User: What surface does this minibinder cover on its target, an SRPBCC family protein from Actinomycetes?

Target: MPTFREFSASRLMPVPVEAVWEIASNPRRNAEWVNNVQRVTQAGPTLDVGQSFEERSIVVGPWTVITRWTLLSSDLHRERTYTGQGFPGVGEVRPFLRFQPMTDAAGREHTHVTYGSSLGLNPVVARLLKGMLTAEFAASLAGLEQLAVRHPAAWGTDEGPA

Starting binder: PIDVAAELLGPDADDPEVVLRRFRRITEELGLRRYALFRILERGYREEPEDVEEFAEFSADVLEAVVEAETAAQ

The two are predicted to dock like this:
Amino acid sequence: MPTFREFSASRLMPVPVEAVWEIASNPRRNAEWVNNVQRVTQAGPTLDVGQSFEERSIVVGPWTVITRWTLLSSDLHRERTYTGQGFPGVGEVRPFLRFQPMTDAAGREHTHVTYGSSLGLNPVVARLLKGMLTAEFAASLAGLEQLAVRHPAAWGTDEGPA
Amino acid sequence: PIDVAAELLGPDADDPEVVLRRFRRITEELGLRRYALFRILERGYREEPEDVEEFAEFSADVLEAVVEAETAAQ
């Protein structure tokens, strides 16, 4: 039987939490930054707790599946947790996003973002795939940062670049 | 049409060198791109031979699904 295992990556982003949150909390934008999402196939204009969305997710190369995700909890600017299914051979999948807003000594806002999931994989497969799953979350966080640095909330009163 | 499971899991599938040679042959004959997961599976056969049957079963599932997806894209 599959054993539930947690995999994650973290990234410190030079943006206020509002910028990251507005992108990461909107499932319609997931294909722009989530590395294994080919496209969002069903999503409403908002996602409240108990509501769901669907994606075409990449398993490997041309092999894609339809995955369905439900928001379980949302703690504004701190954490979102989900449950879902659709990956063959894996039962329930529990993705999560965690946000820790910070301010450096110069007053610049940063956000430490953790993106991960608990997956039901057998122990051999889980041991084999840990590095790949961690790399996928890290790549997604890099994409999220690229979007967040261009978000209007990242431009604050400091007007960094001229 | 190649039966990937029959090819990969045929006789002597408890020998990691046999399974590894079959895996490489199948991916080459089908012209499959060298996806990162394929390299990870090859390493598993080579480095953890006590798990070879589990890797072989997982690899057959992966290859069958990839072949099916590529066929559907035509």
């Amino acid at each position: 039987m599959p054993t539930f295992r947690e995999f994650s990556a973290s990234r410190l982003m030079p943006v206020p939490v509002e910028a990251v949150w507005e992108i990461a909390s909107n499932p319609r934008r997931n294909a722009e930054w989530v590395n294994n999402v080919q496209r969002v196939t069903q999503a409403g204009p908002t996602l409240d707790v108990g509501q769901s969305f669907e994606e075409r997710s990449i398993v490997v190369g041309p092999w894609t599946v339809i995955t369905r995700w439900t928001l379980l909890s949302s703690d504004l600017h701190r954490e979102r947790t989900y449950t879902g299914q659709g990956f063959p051979g894996v039962g329930e999948v529990r993705p999560f996003l965690r946000f820790q807003p910070m301010t450096d000594a110069a007053g610049r806002e940063h956000t430490h973002v953790t993106y991960g999931s608990s997956l039901g994989l057998n122990p051999v497969v889980a041991r084999l795939l840990k590095g790949m799953l961690t790399a996928e979350f890290a790549a997604s966080l890099a994409g999220l940062e690229q979007l967040a640095v261009r978000h209007p909330a990242a431009w604050g009163t400091d007007e960094g670049p001229a | 049409p190649i039966d990937v499971a029959a090819e990969l899991l045929g006789p002597d599938a408890d020998d990691p060198e046999v399974v590894l040679r079959r895996f490489r042959r199948i991916t080459e004959e089908l012209g499959l791109r060298r996806y990162a997961l394929f390299r990870i599976l090859e390493r598993g056969y080579r480095e953890e031979p006590e798990d070879v049957e589990e890797f072989a079963e997982f690899s057959a599932d992966v290859l069958e699904a990839v072949v099916e997806a590529e066929t559907a894209a035509q």

Model: It covers a largely hydrophobic surface, formed by target V60 to W63 and a mostly helical stretch from N122 to M132, which includes the charged R127. All structures and binding outcomes here are computed rather than measured, and may be mistaken.

User: What happens if the binder takes L to Y at position 37 and F to L at position 55?

Model: L37 starts against target V60 and M132, and F55 against target L128. The variant underperforms the starting baseline in silico and has no reliable pose. Tyrosine may be too bulky here, but the changes are not tested separately.

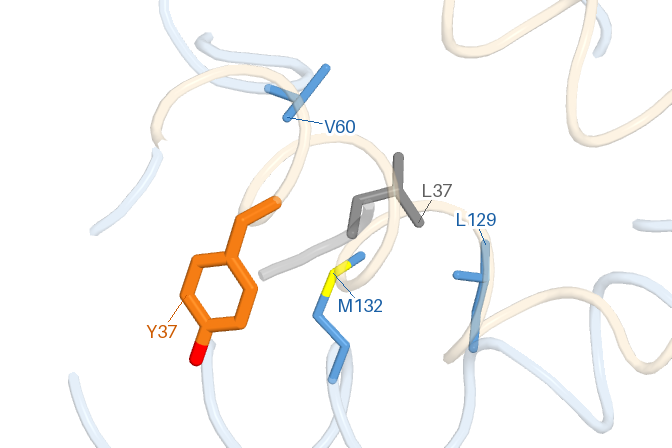
L to Y at position 37, overlaid on the earlier pose, with the old side chain gray, the new orange, and target V60, L129 and M132 blue. Throughout, dashed lines are the polar contacts of just the one model drawn; a bond that most other predictions lack is treated as absent in the text.

User: And A to R at both positions 5 and 36?

Model: Neither alanine has a steady target contact. The pair is predicted to boost binding greatly and becomes the baseline. R36 lies against target M132, perhaps using its long aliphatic stem, while R5 finds no lasting partner. The binder also shifts, bringing L32 and Y35 onto target W63 and F38 onto target V60, while E54 loses its hydrogen bond to target N122. Neither arginine can take sole credit.

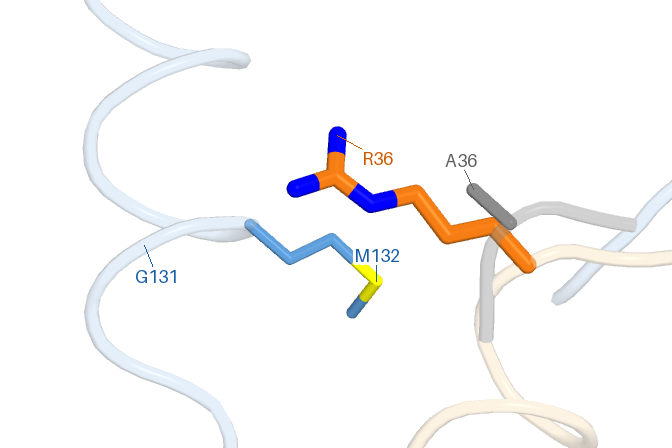
A to R at position 36, with target G131 and M132.

User: What about R to L at position 36 with A to I at position 65?

Model: R36 touches target M132, and A65 target P88. This variant is far less likely to bind, by the model, and cannot be placed with confidence. Losing arginine's reach or crowding the proline could be responsible.

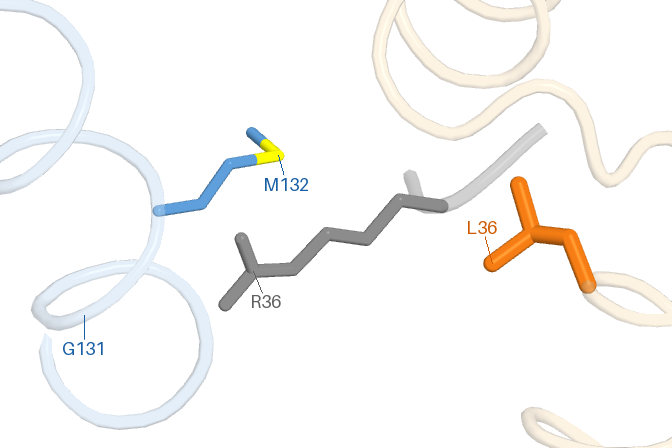
R to L at position 36, overlaid on the earlier pose beside target G131 and M132.

User: How do G to K at position 44 and D to G at position 51 fare?

Model: G44 grazes target L128, while D51 contacts target V124 and forms a salt bridge with target R127. The changes are predicted to be very damaging. K44 reaches target L128, but G51 loses the bridge and most of its packing. Glycine may also loosen the binder's loop.

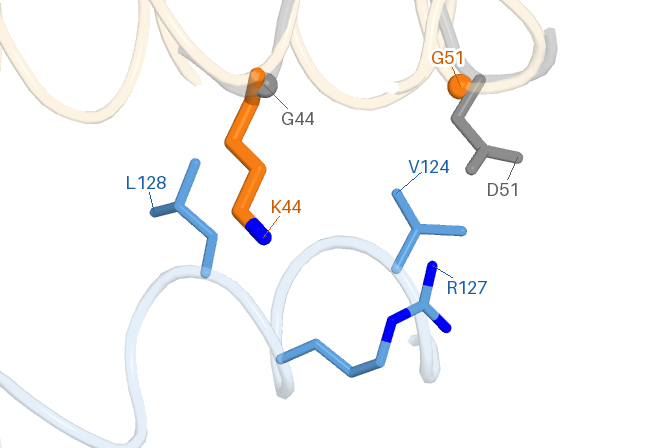
G to K at position 44 and D to G at position 51, with target V124, R127 and L128.

User: And L to F at position 41 with E to V at position 54?

Model: In the baseline, L41 only brushes target L128, and E54 rests on target N122. The result is expected to be a much weaker binder, with no dependable pose to explain why.

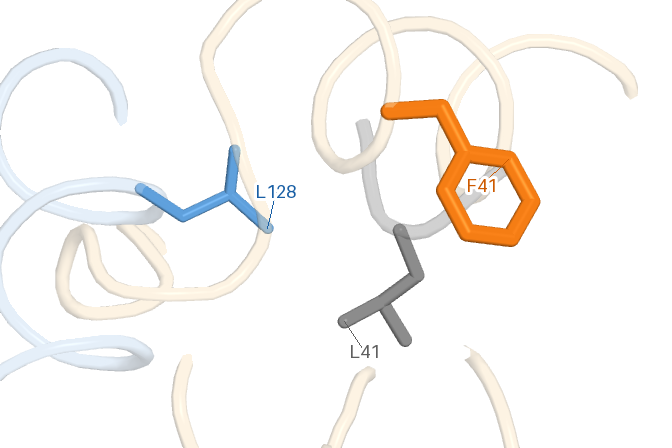
L to F at position 41, overlaid on the earlier pose beside target L128.

User: What does E to M at position 70 do?

Model: E70, in helix 4, hydrogen bonds to target W63. Methionine is predicted to be advantageous and is carried forward. It packs against that tryptophan, suggesting that a flexible nonpolar chain suits the ring better. Binder F55 gains target V125 and V66 gains target V59, while L32 and Y35 leave the tryptophan.

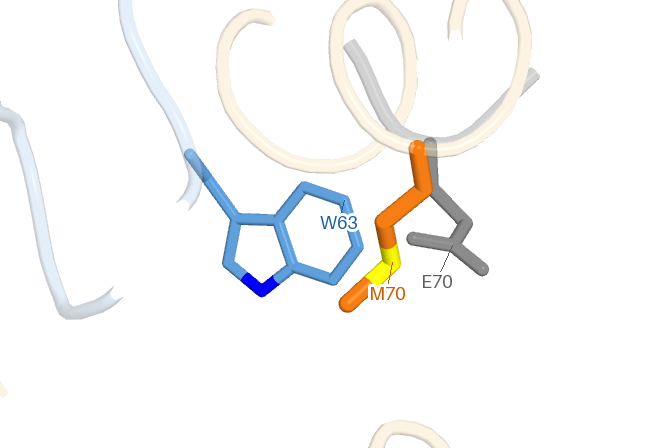
E to M at position 70, with target W63.

User: And L to K at position 37?

Model: L37, in helix 3, now sits among target V60, L129 and M132. Lysine is predicted to diminish binding. It keeps target M132 and hydrogen bonds to the backbone of target V59, which probably cannot repay the lost packing and the cost of a charge in greasy surroundings.

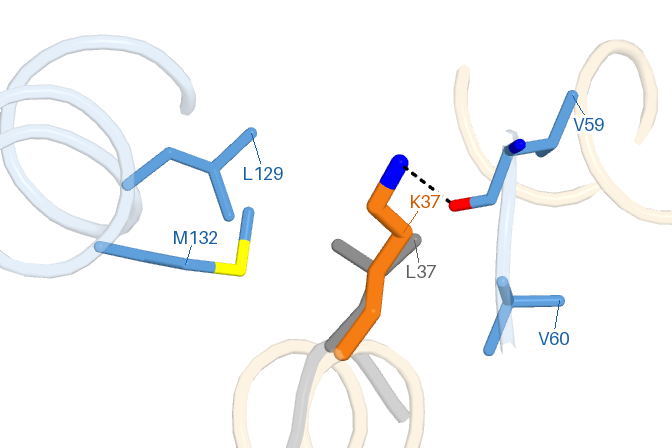
L to K at position 37, with target V59, V60, L129 and M132.

User: What about Y to V at position 35 with V to Q at position 66?

Model: Y35 covers target V60 and G61, and V66 meets target V59 and W63. The variant underperforms heavily in silico. V35 keeps only target V60, and Q66 hydrogen bonds to target W63 but loses V59. Binder D61, V62 and M70 also lose packing, so the new bond may come at too high a price.

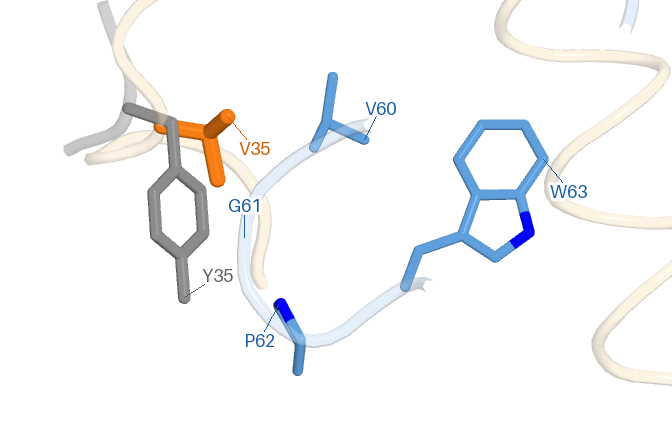
Y to V at position 35, with target V60, G61, P62 and W63.

User: And R to W at position 36 with A to L at position 69?

Model: R36 leans on target M132, and A69 on target W63. Binding is predicted to diminish sharply, and no trustworthy pose emerges. Either bulky replacement might fit poorly.

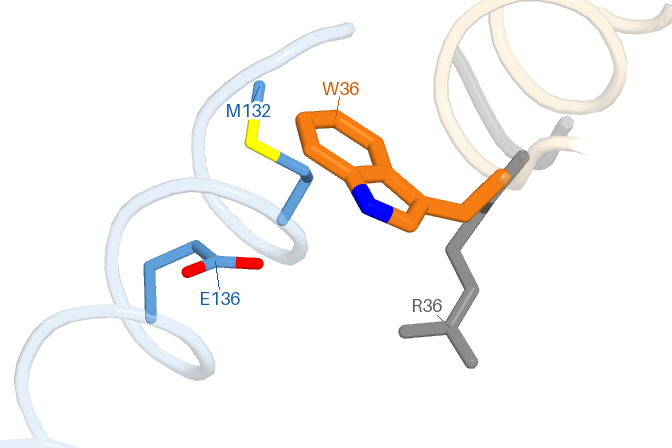
R to W at position 36, with target M132 and E136.

User: How about F to I at position 55 with A to V at position 60?

Model: F55 contacts target V124, V125 and L128, whereas binder A60 has no stable target contact. This pair outperforms the baseline in silico and replaces it. I55 retains target V124 and L128, and the new valine stays off the interface, so the contacts do not explain the gain.

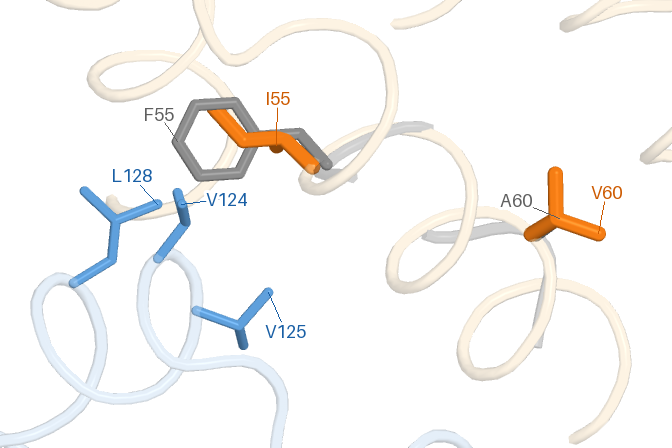
F to I at position 55 and A to V at position 60, with target V124, V125 and L128.

User: And E to N at position 54 with I to P at position 55?

Model: E54 touches target N122 and V124, and I55 target V124 and L128. By the model, this variant is much less likely to bind, and its placement is uncertain. Proline, lacking a backbone amide hydrogen, may disrupt helix 4.

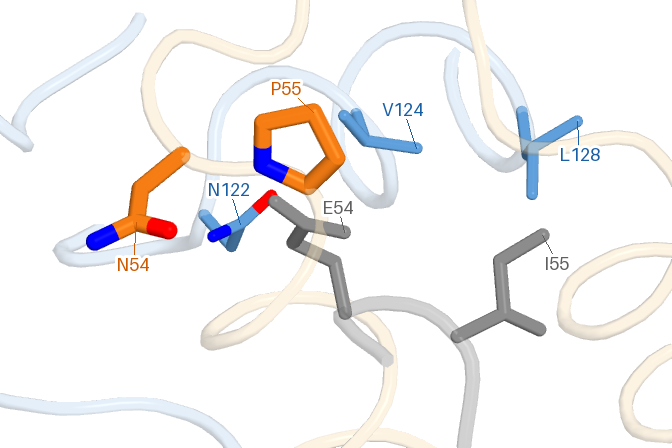
E to N at position 54 and I to P at position 55, overlaid on the earlier pose beside target N122, V124 and L128.

User: What comes of Y to N at position 35 and E to N at position 48?

Model: Y35 lies on target V60 and G61, and E48 forms a salt bridge with target R127. The changes are predicted to be tolerated without gain, so the baseline stays. N35 keeps target V60, and N48 merely skims target L128. New packing by binder L32 and V66 may offset the losses.

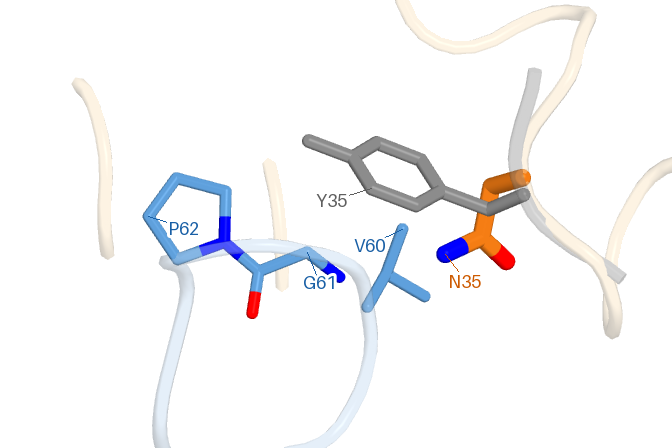
Y to N at position 35, with target V60, G61 and P62.

User: And D to E at position 51 with V to I at position 66?

Model: D51 touches target V124 and pairs with R127, while V66 contacts target V59 and W63. The variant roughly matches the baseline in silico and is not kept. Both replacements preserve the packing, though the salt bridge goes, hinting that packing matters more.

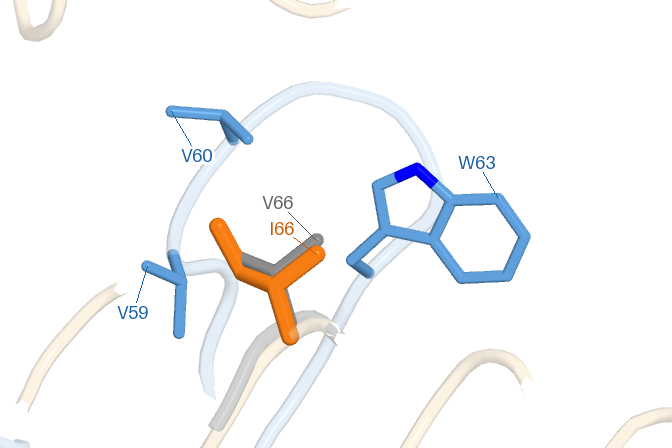
V to I at position 66, with target V59, V60 and W63.

User: What about I to E at position 40 with A to G at position 65?

Model: I40 rests on target L128 and M132, and A65 on target P88. Predicted binding is about the same, and the baseline stands. E40 grazes target L128 and L129, G65 hardly reaches target P88, and binder D61 and V62 leave that proline. These contacts may be dispensable.

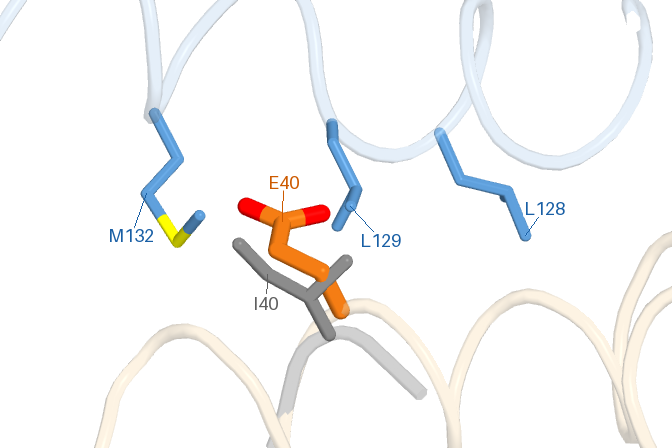
I to E at position 40, with target L128, L129 and M132.

User: And A to L at both positions 69 and 73?

Model: A69 sits against target W63, which A73 just brushes. The pair is predicted to be severely damaging, leaving no convincing pose. Both trials containing L69 end this way, suggesting limited room beside the tryptophan, though neither isolates that change.

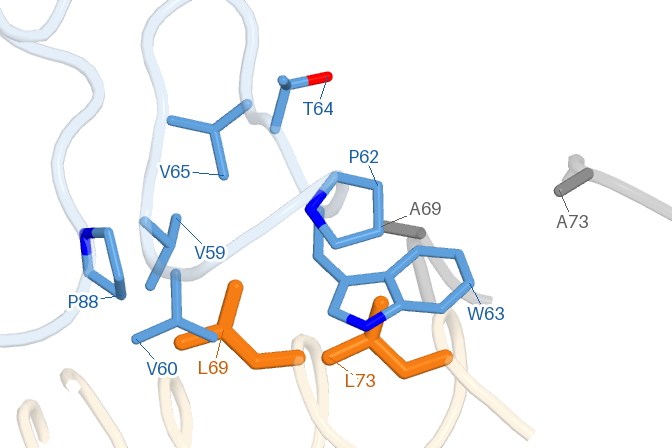
A to L at positions 69 and 73, overlaid on the earlier pose around target W63 and its neighbours.

User: How do Y to R at position 35 and M to V at position 70 fare?

Model: Y35 contacts target V60 and G61, and M70 target W63. This is expected to be a weaker binder. R35 keeps target V60 and V70 keeps target W63, but binder D61 and V62 lose target P88, and V66 loses target V59. Shorter, branched valine may seat helix 4 less well, although arginine could contribute.

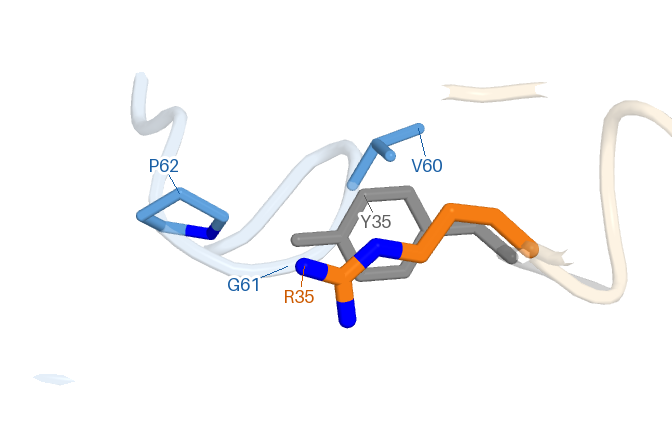
Y to R at position 35, with target V60, G61 and P62.

User: Which design is best overall, and what does this target want?

Model: The best carries A to R at positions 5 and 36, F to I at position 55, A to V at position 60 and E to M at position 70. It far outperforms the start in silico.

Its sequence: PIDVRAELLGPDADDPEVVLRRFRRITEELGLRRYRLFRILERGYREEPEDVEEIAEFSVDVLEAVVEAMTAAQ

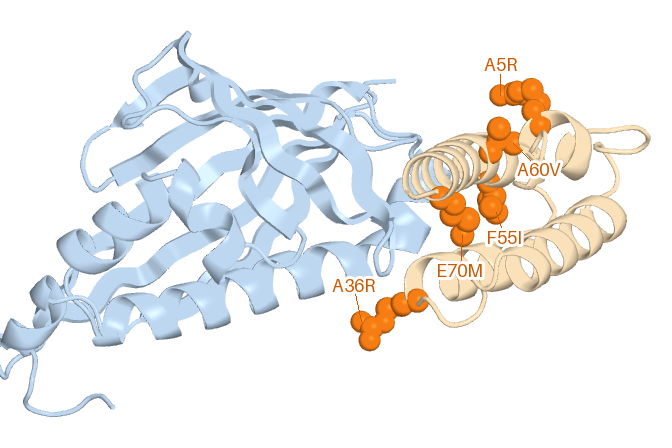
The final complex, with the target pale blue, the binder pale orange and side chains differing from the start as orange spheres.

The predictions favor nonpolar packing on both target patches. Binder L37 spans target V60 and M132, with R36 alongside. Binder I55 and F58 cover the target helix, and V66, A69 and M70 gather around target W63.

They favor leucine at position 37, methionine at 70 and, less certainly, arginine at 36, valine or isoleucine at 66, a small residue at 69 and a side chain at 51 that reaches target V124. Either salt bridge to target R127 appears individually expendable. They argue against lysine at 37 and, from paired changes only, against glycine at 51, proline at 55, glutamine at 66 and bulk at 69.